Interviewer: The target is a DNA-binding MarR family transcriptional regulator from Microbacterium.

Target sequence: MVTPVARDKELSKALFGSSHMHAVIVAISDIDSDDFSAPQIMELTGLAASSVHTLITRLLRAGLIAKSGGLPGERTILYRREETNALEALARLGVRVAT

Starting minibinder: QGEEEEEEEELELIFLGFLVAMRRFGISLRRALRVFRLYAEEFPDPRRLRRAGERFYRRNRGKMDPEERRFMEEALRYLREQ

Predicted complex (target, then binder):
Amino acid sequence: MVTPVARDKELSKALFGSSHMHAVIVAISDIDSDDFSAPQIMELTGLAASSVHTLITRLLRAGLIAKSGGLPGERTILYRREETNALEALARLGVRVAT
Amino acid sequence: QGEEEEEEEELELIFLGFLVAMRRFGISLRRALRVFRLYAEEFPDPRRLRRAGERFYRRNRGKMDPEERRFMEEALRYLREQ
């Protein structure tokens, strides 16, 4: 059995109340740099900015990510991972119903 | 032997993920168990998942609050009954 994208959205919605939360968590795990931004998440997930910012806000409130300091003159907010093991555990929830 | 331990450690992350969801997102015990059961029904090797959960619980039970322990006990009961 293969886990389609639709099944991941279904599990994400059942658990988090949002079909997209898990995809955002996976995207954060896939970004190699220490810091990351909402536009990077938008690019990886295909989600609209408003959706990404809503989900980032939940991750901030959960304490899983935090705002990094911004660069002088830069409008883009940078975030960092606060709980790498917790984020990895959440990312893995969508893995492994295959074969 | 080392390969089996590594695979079980990876499976332990599944249990940690549900606990993180409960603690950090306020996901209720009932919702977490319902989603766990859906996940476990499709898992290819439920005996391996059960062994990983038993190991995770044994190693971490002392650090869990009562709701987290309840999740683990109910999840493992479900797996043993399958």

The structures and binding changes discussed here are all computational predictions, not measurements.

What happens in the first step, with binder substitutions V20P and F25W?

Designer: Computed binding goes down sharply. In the binder's first helix, V20 rests against target A86 and L90, while F25 fills a hydrophobic patch formed by target F16, M21, L59, A62, L64 and L90. The variant cannot be placed reliably, so there are no new contacts to compare. Proline may disrupt the helix and tryptophan may be too bulky, but their effects cannot be separated.

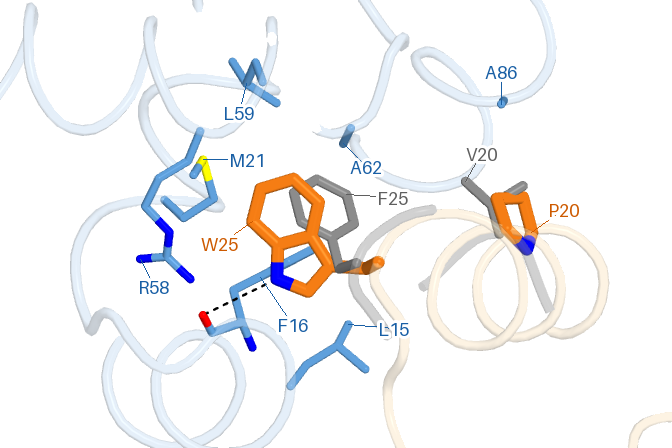
Binder substitutions V20P and F25W, with old side chains gray, new ones orange, and target residues including F16, L59 and A86 blue. Each close-up shows one of several predicted models, with close polar atoms joined by dashes; the text follows the consensus of the predictions, so the two can differ.

Interviewer: Back on the starting design, what does L13F do?

Designer: Predicted affinity decreases. Leucine and phenylalanine at this first-helix position both lie against target E88, A89 and R92. The ring finds no new partner, and the contacts alone don't explain the loss.

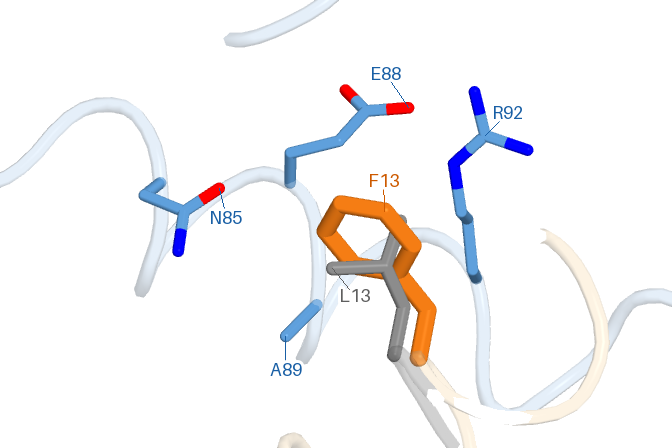
Binder L13F beside target N85, E88, A89 and R92.

Interviewer: What about L16W with V35L?

Designer: There is a large decrease in predicted affinity. Binder W16 keeps leucine's contact with target A89 and adds N85. In the second helix, position 35 retains target A14 and L15 but loses L11. Despite gains elsewhere, binder A21 and R31 both lose target L15, suggesting that the added bulk shifts how the helices sit.

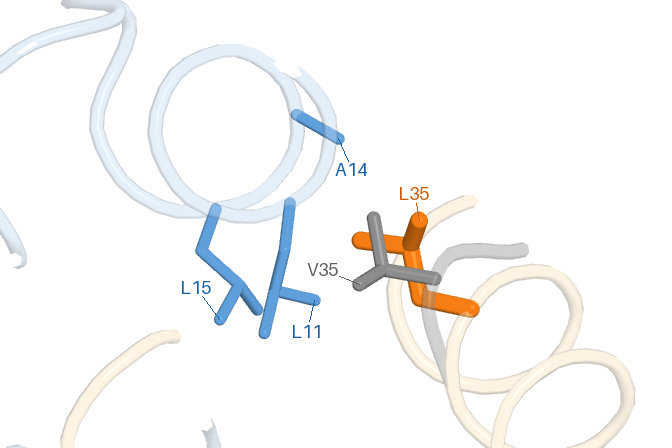
Binder V35L with target L11, A14 and L15.

Interviewer: And F18G together with V35Y?

Designer: Computed binding goes down steeply. Binder F18 spans target L15 and L93, whereas glycine only grazes L93. Binder Y35 reaches L93 and keeps L11 and L15, but gives up A14. Removing the F18 ring probably leaves a hydrophobic gap, though the tyrosine could also contribute.

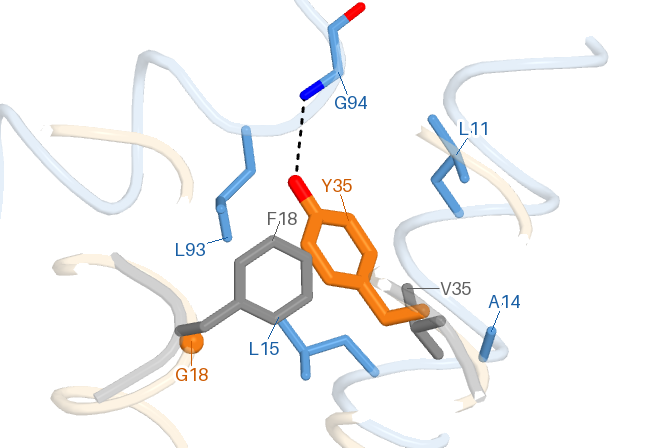
Binder F18G and V35Y near target L11, A14, L15 and L93.

Interviewer: How do F18Y and R34M fare?

Designer: Predicted affinity is about the same, so the starting design stays. Binder Y18 holds on to target L93 but loses L15, and position 34 in the second helix makes no lasting target contact as either residue. Position 18 seems to tolerate another aromatic ring.

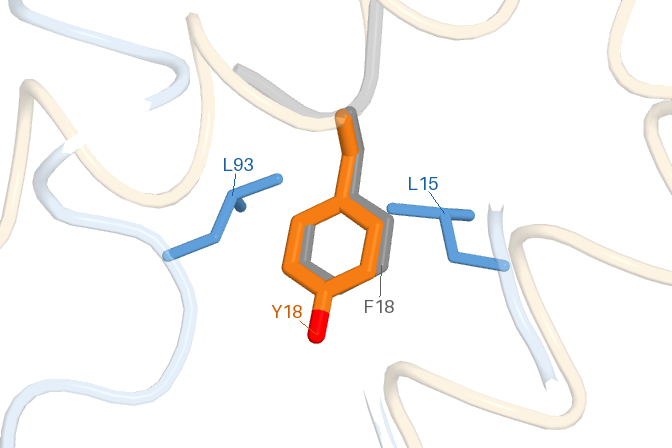
Binder F18Y beside target L15 and L93.

Interviewer: What does the charge reversal E42R do?

Designer: Computed binding holds roughly level, and the substitution is not kept. In the second helix, binder E42 forms a salt bridge with target R7. Arginine puts a like charge beside R7, but gains a salt bridge to target E10 and a backbone hydrogen bond to target R96. The binder's own E10 also pairs with target R92. These gains may offset the repulsion.

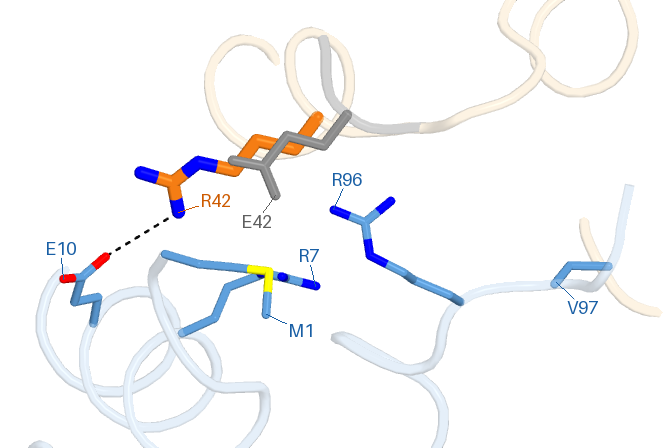
Binder E42R with target R7, E10 and R96.

Interviewer: What about I27M, in the loop between the helices?

Designer: Predicted affinity decreases greatly. Both side chains touch target L15, but with methionine, binder A21 and R31 lose their contacts with that leucine, even as R31 gains a hydrogen bond to the target K13 backbone. Branched isoleucine may be better at holding the loop in shape around L15.

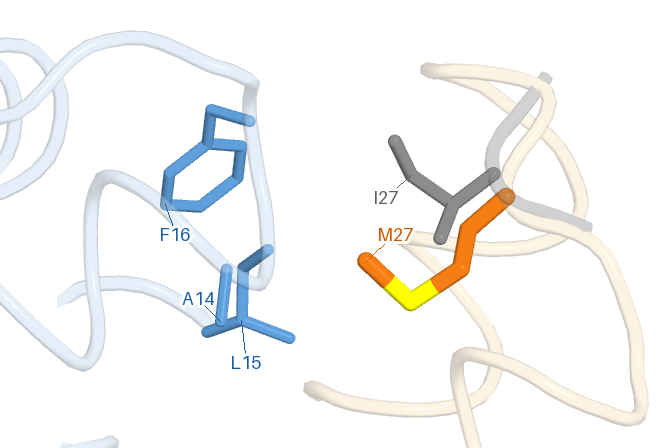
Binder I27M near target A14, L15 and F16.

Interviewer: What comes of G17M and V20W in the first helix?

Designer: Computed binding goes down a long way. Binder M17 presses against target A89, L90 and L93, which glycine only brushed. W20 keeps target A86 but trades L90 for L64 and E83. Meanwhile, binder F18 loses target L93, and R31 loses target L15. This helix face may lie too close to the target to take so much bulk.

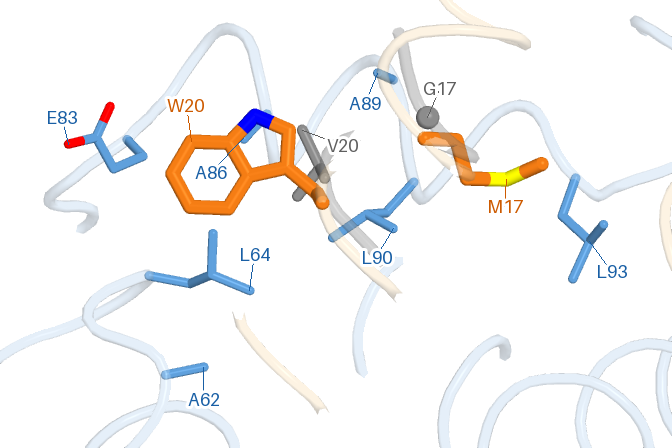
Binder G17M and V20W among target L64, E83, A86, A89, L90 and L93.

Interviewer: And F25L by itself?

Designer: Predicted affinity increases, making this the best design so far. Leucine keeps target F16, A62 and L64 while letting go of M21, L59 and L90. Binder R24 gains target L64, and A21 loses target L15. A smaller hydrophobic side chain may fit this patch more comfortably, even though it touches less of it.

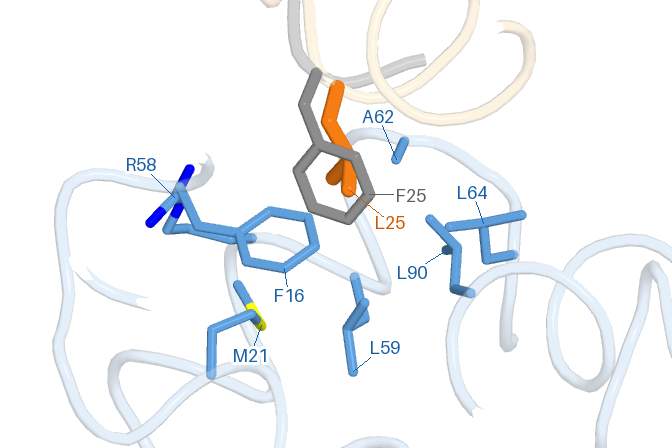
Binder F25L with target F16, M21, L59, A62, L64 and L90.

Interviewer: With L25 carried forward, what does I27K do?

Designer: Computed binding goes down. Lysine still meets target L15 and adds F16, and binder A21 regains L15. However, binder R24 loses target L64 and R31 loses L15. A flexible, charged side chain probably suits this hydrophobic spot less well than isoleucine.

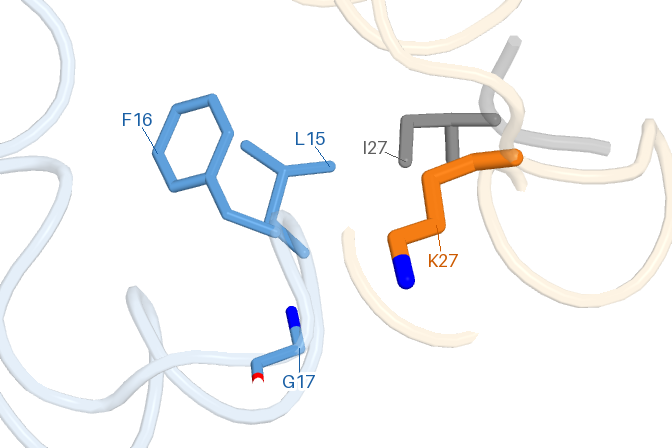
Binder I27K beside target L15, F16 and G17.

Interviewer: How about V20Y with I27Y?

Designer: Predicted affinity decreases sharply, so F25L alone remains the best design so far. No dependable bound arrangement emerges to show what replaces binder V20 against target A86 and L90, or I27 against target L15. Crowding by either ring is plausible.

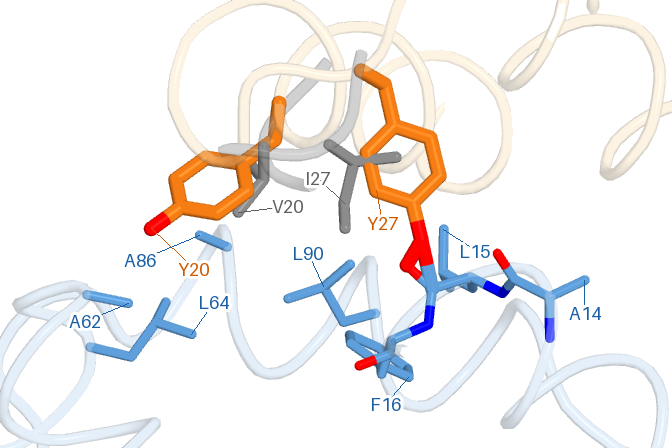
Binder V20Y and I27Y near target L15, F16, A86 and L90.

Interviewer: What happens with V35A and E42Q, both in the second helix?

Designer: Computed binding goes up, and both join L25 in the best design so far. Alanine preserves valine's contacts with target A14 and L15. Glutamine gives up the salt bridge to target R7, lies against V95 and R96, and hydrogen bonds to the backbone of G94 and R96. Its amide can both donate and accept hydrogen bonds, which suits an exposed loop backbone. Binder I14 also gains target R92 and L93, and A21 regains L15, perhaps because the binder settles closer. Neither substitution can be credited alone.

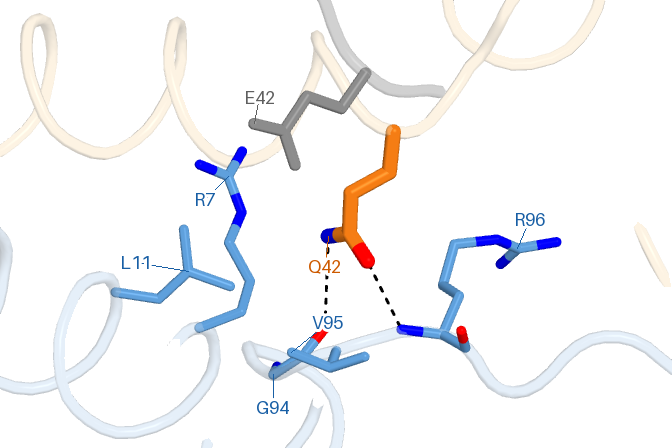
Binder E42Q with target R7, G94, V95 and R96.

Interviewer: From there, what do L13D and V20M do?

Designer: Predicted affinity decreases. Binder D13 forms a salt bridge with target R92 but loses E88, while M20 touches A86 and L90 as valine did. Elsewhere, hydrogen bonds from binder R24 to target A62 and from binder L38 to target R7 disappear. The new charge pair apparently cannot make up for the losses.

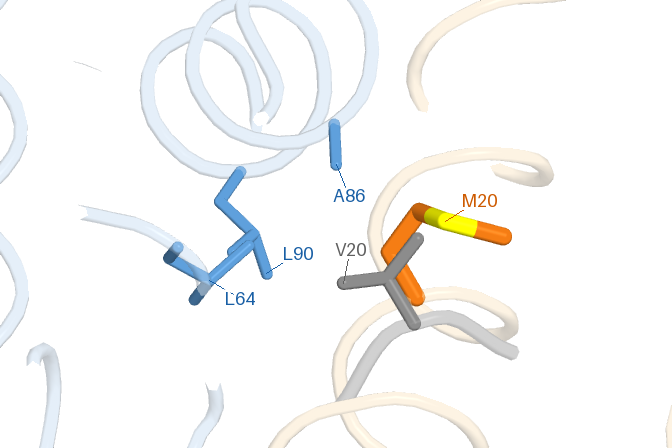
Binder V20M beside target L64, A86 and L90.

Interviewer: And A32G?

Designer: Computed binding is essentially unchanged, and alanine stays. Either residue at this second-helix position only skims target L15, so the methyl group seems to contribute little to the interface.

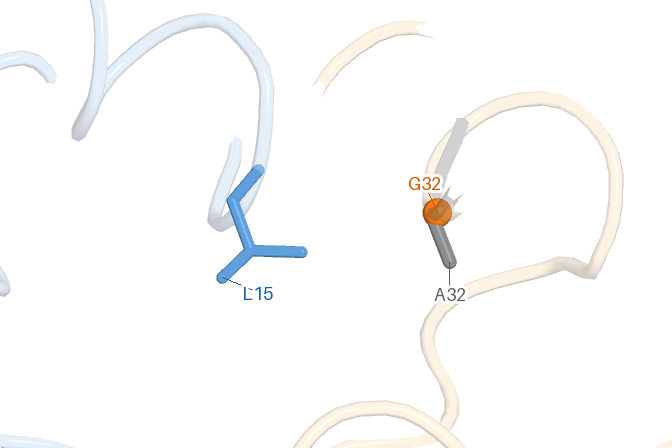
Binder A32G near target L15.

Interviewer: What does A21V do in the first helix?

Designer: It brings a large decrease in predicted affinity. Valine keeps target L15 and adds F16, but binder L25 loses target L64, and R31 no longer nestles against target A14 and L15. Even this small enlargement may wedge neighboring residues away from the target.

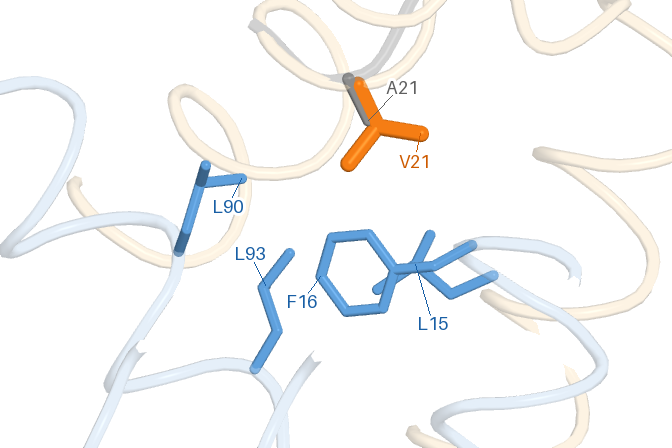
Binder A21V with target L15, F16, L90 and L93.

Interviewer: What about the binder's E10M?

Designer: Predicted affinity hardly moves, and the substitution is set aside. Glutamate and methionine both make only glancing contact with target R92, so this first-helix position appears peripheral.

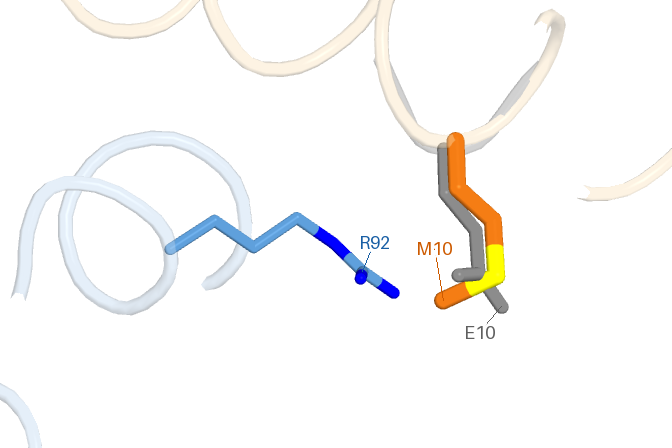
Binder E10M beside target R92.

Interviewer: How does the step with L25E and Q42L turn out?

Designer: Computed binding goes down heavily. Binder E25 keeps target F16 and forms a salt bridge with R58, but loses A62 and L64. L42 touches target R7, and its side chain cannot make glutamine's hydrogen bonds to G94 and R96. Both the charge in a hydrophobic patch and the lost hydrogen bonds could be costly.

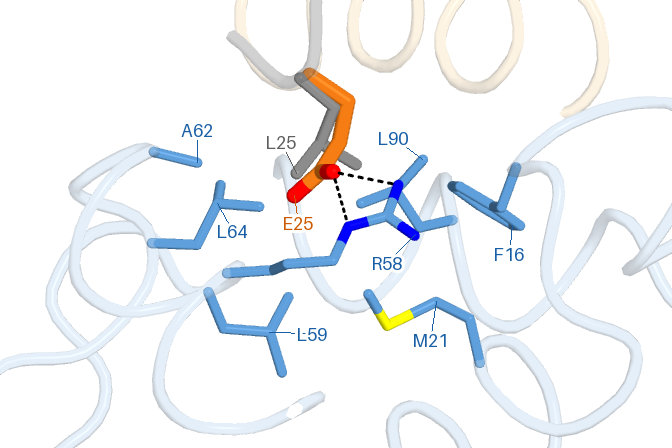
Binder L25E among target F16, R58, A62 and L64.

Interviewer: Which design is best overall?

Designer: The one carrying F25L, V35A and E42Q, whose predicted affinity is far above that of the start.

Final sequence: QGEEEEEEEELELIFLGFLVAMRRLGISLRRALRAFRLYAEQFPDPRRLRRAGERFYRRNRGKMDPEERRFMEEALRYLREQ

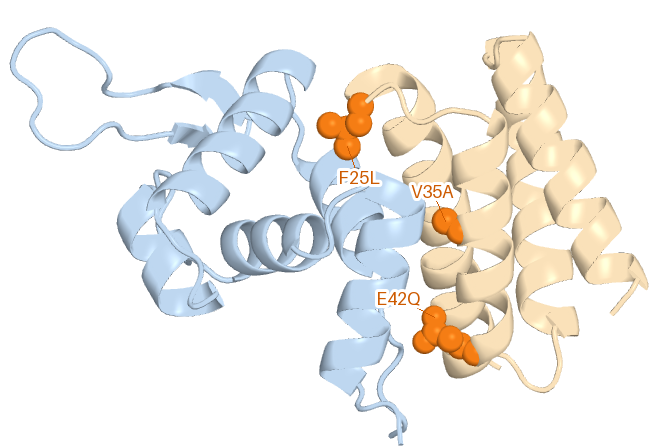
The whole final complex, with the target pale blue, the binder pale orange, and side chains that differ from the start as orange spheres.

Interviewer: What does this target want from a binder?

Designer: The predictions favor a close hydrophobic fit. Binder F18, A21, I27 and A35 surround target L15, while L25 meets target F16, A62 and L64. Binder L13, I14, L16 and V20 cover the target stretch from A86 to L93. The preferred side chains are leucine at 13 and 25, alanine at 21 and isoleucine at 27. Paired substitutions suggest, less firmly, an aromatic ring at 18 and small residues at 17, 20 and 35.

Around that core, the predictions favor polar side chains that reach the target's backbone: binder R24 to A62, R31 to K13 and A14, and Q42 to G94 and R96. Salt bridges link binder R24 to target E83 and binder E41 to target R7. The predictions argue against adding bulk to the core, putting charge at 25 or 27, or trading hydrophobic fit for a new salt bridge.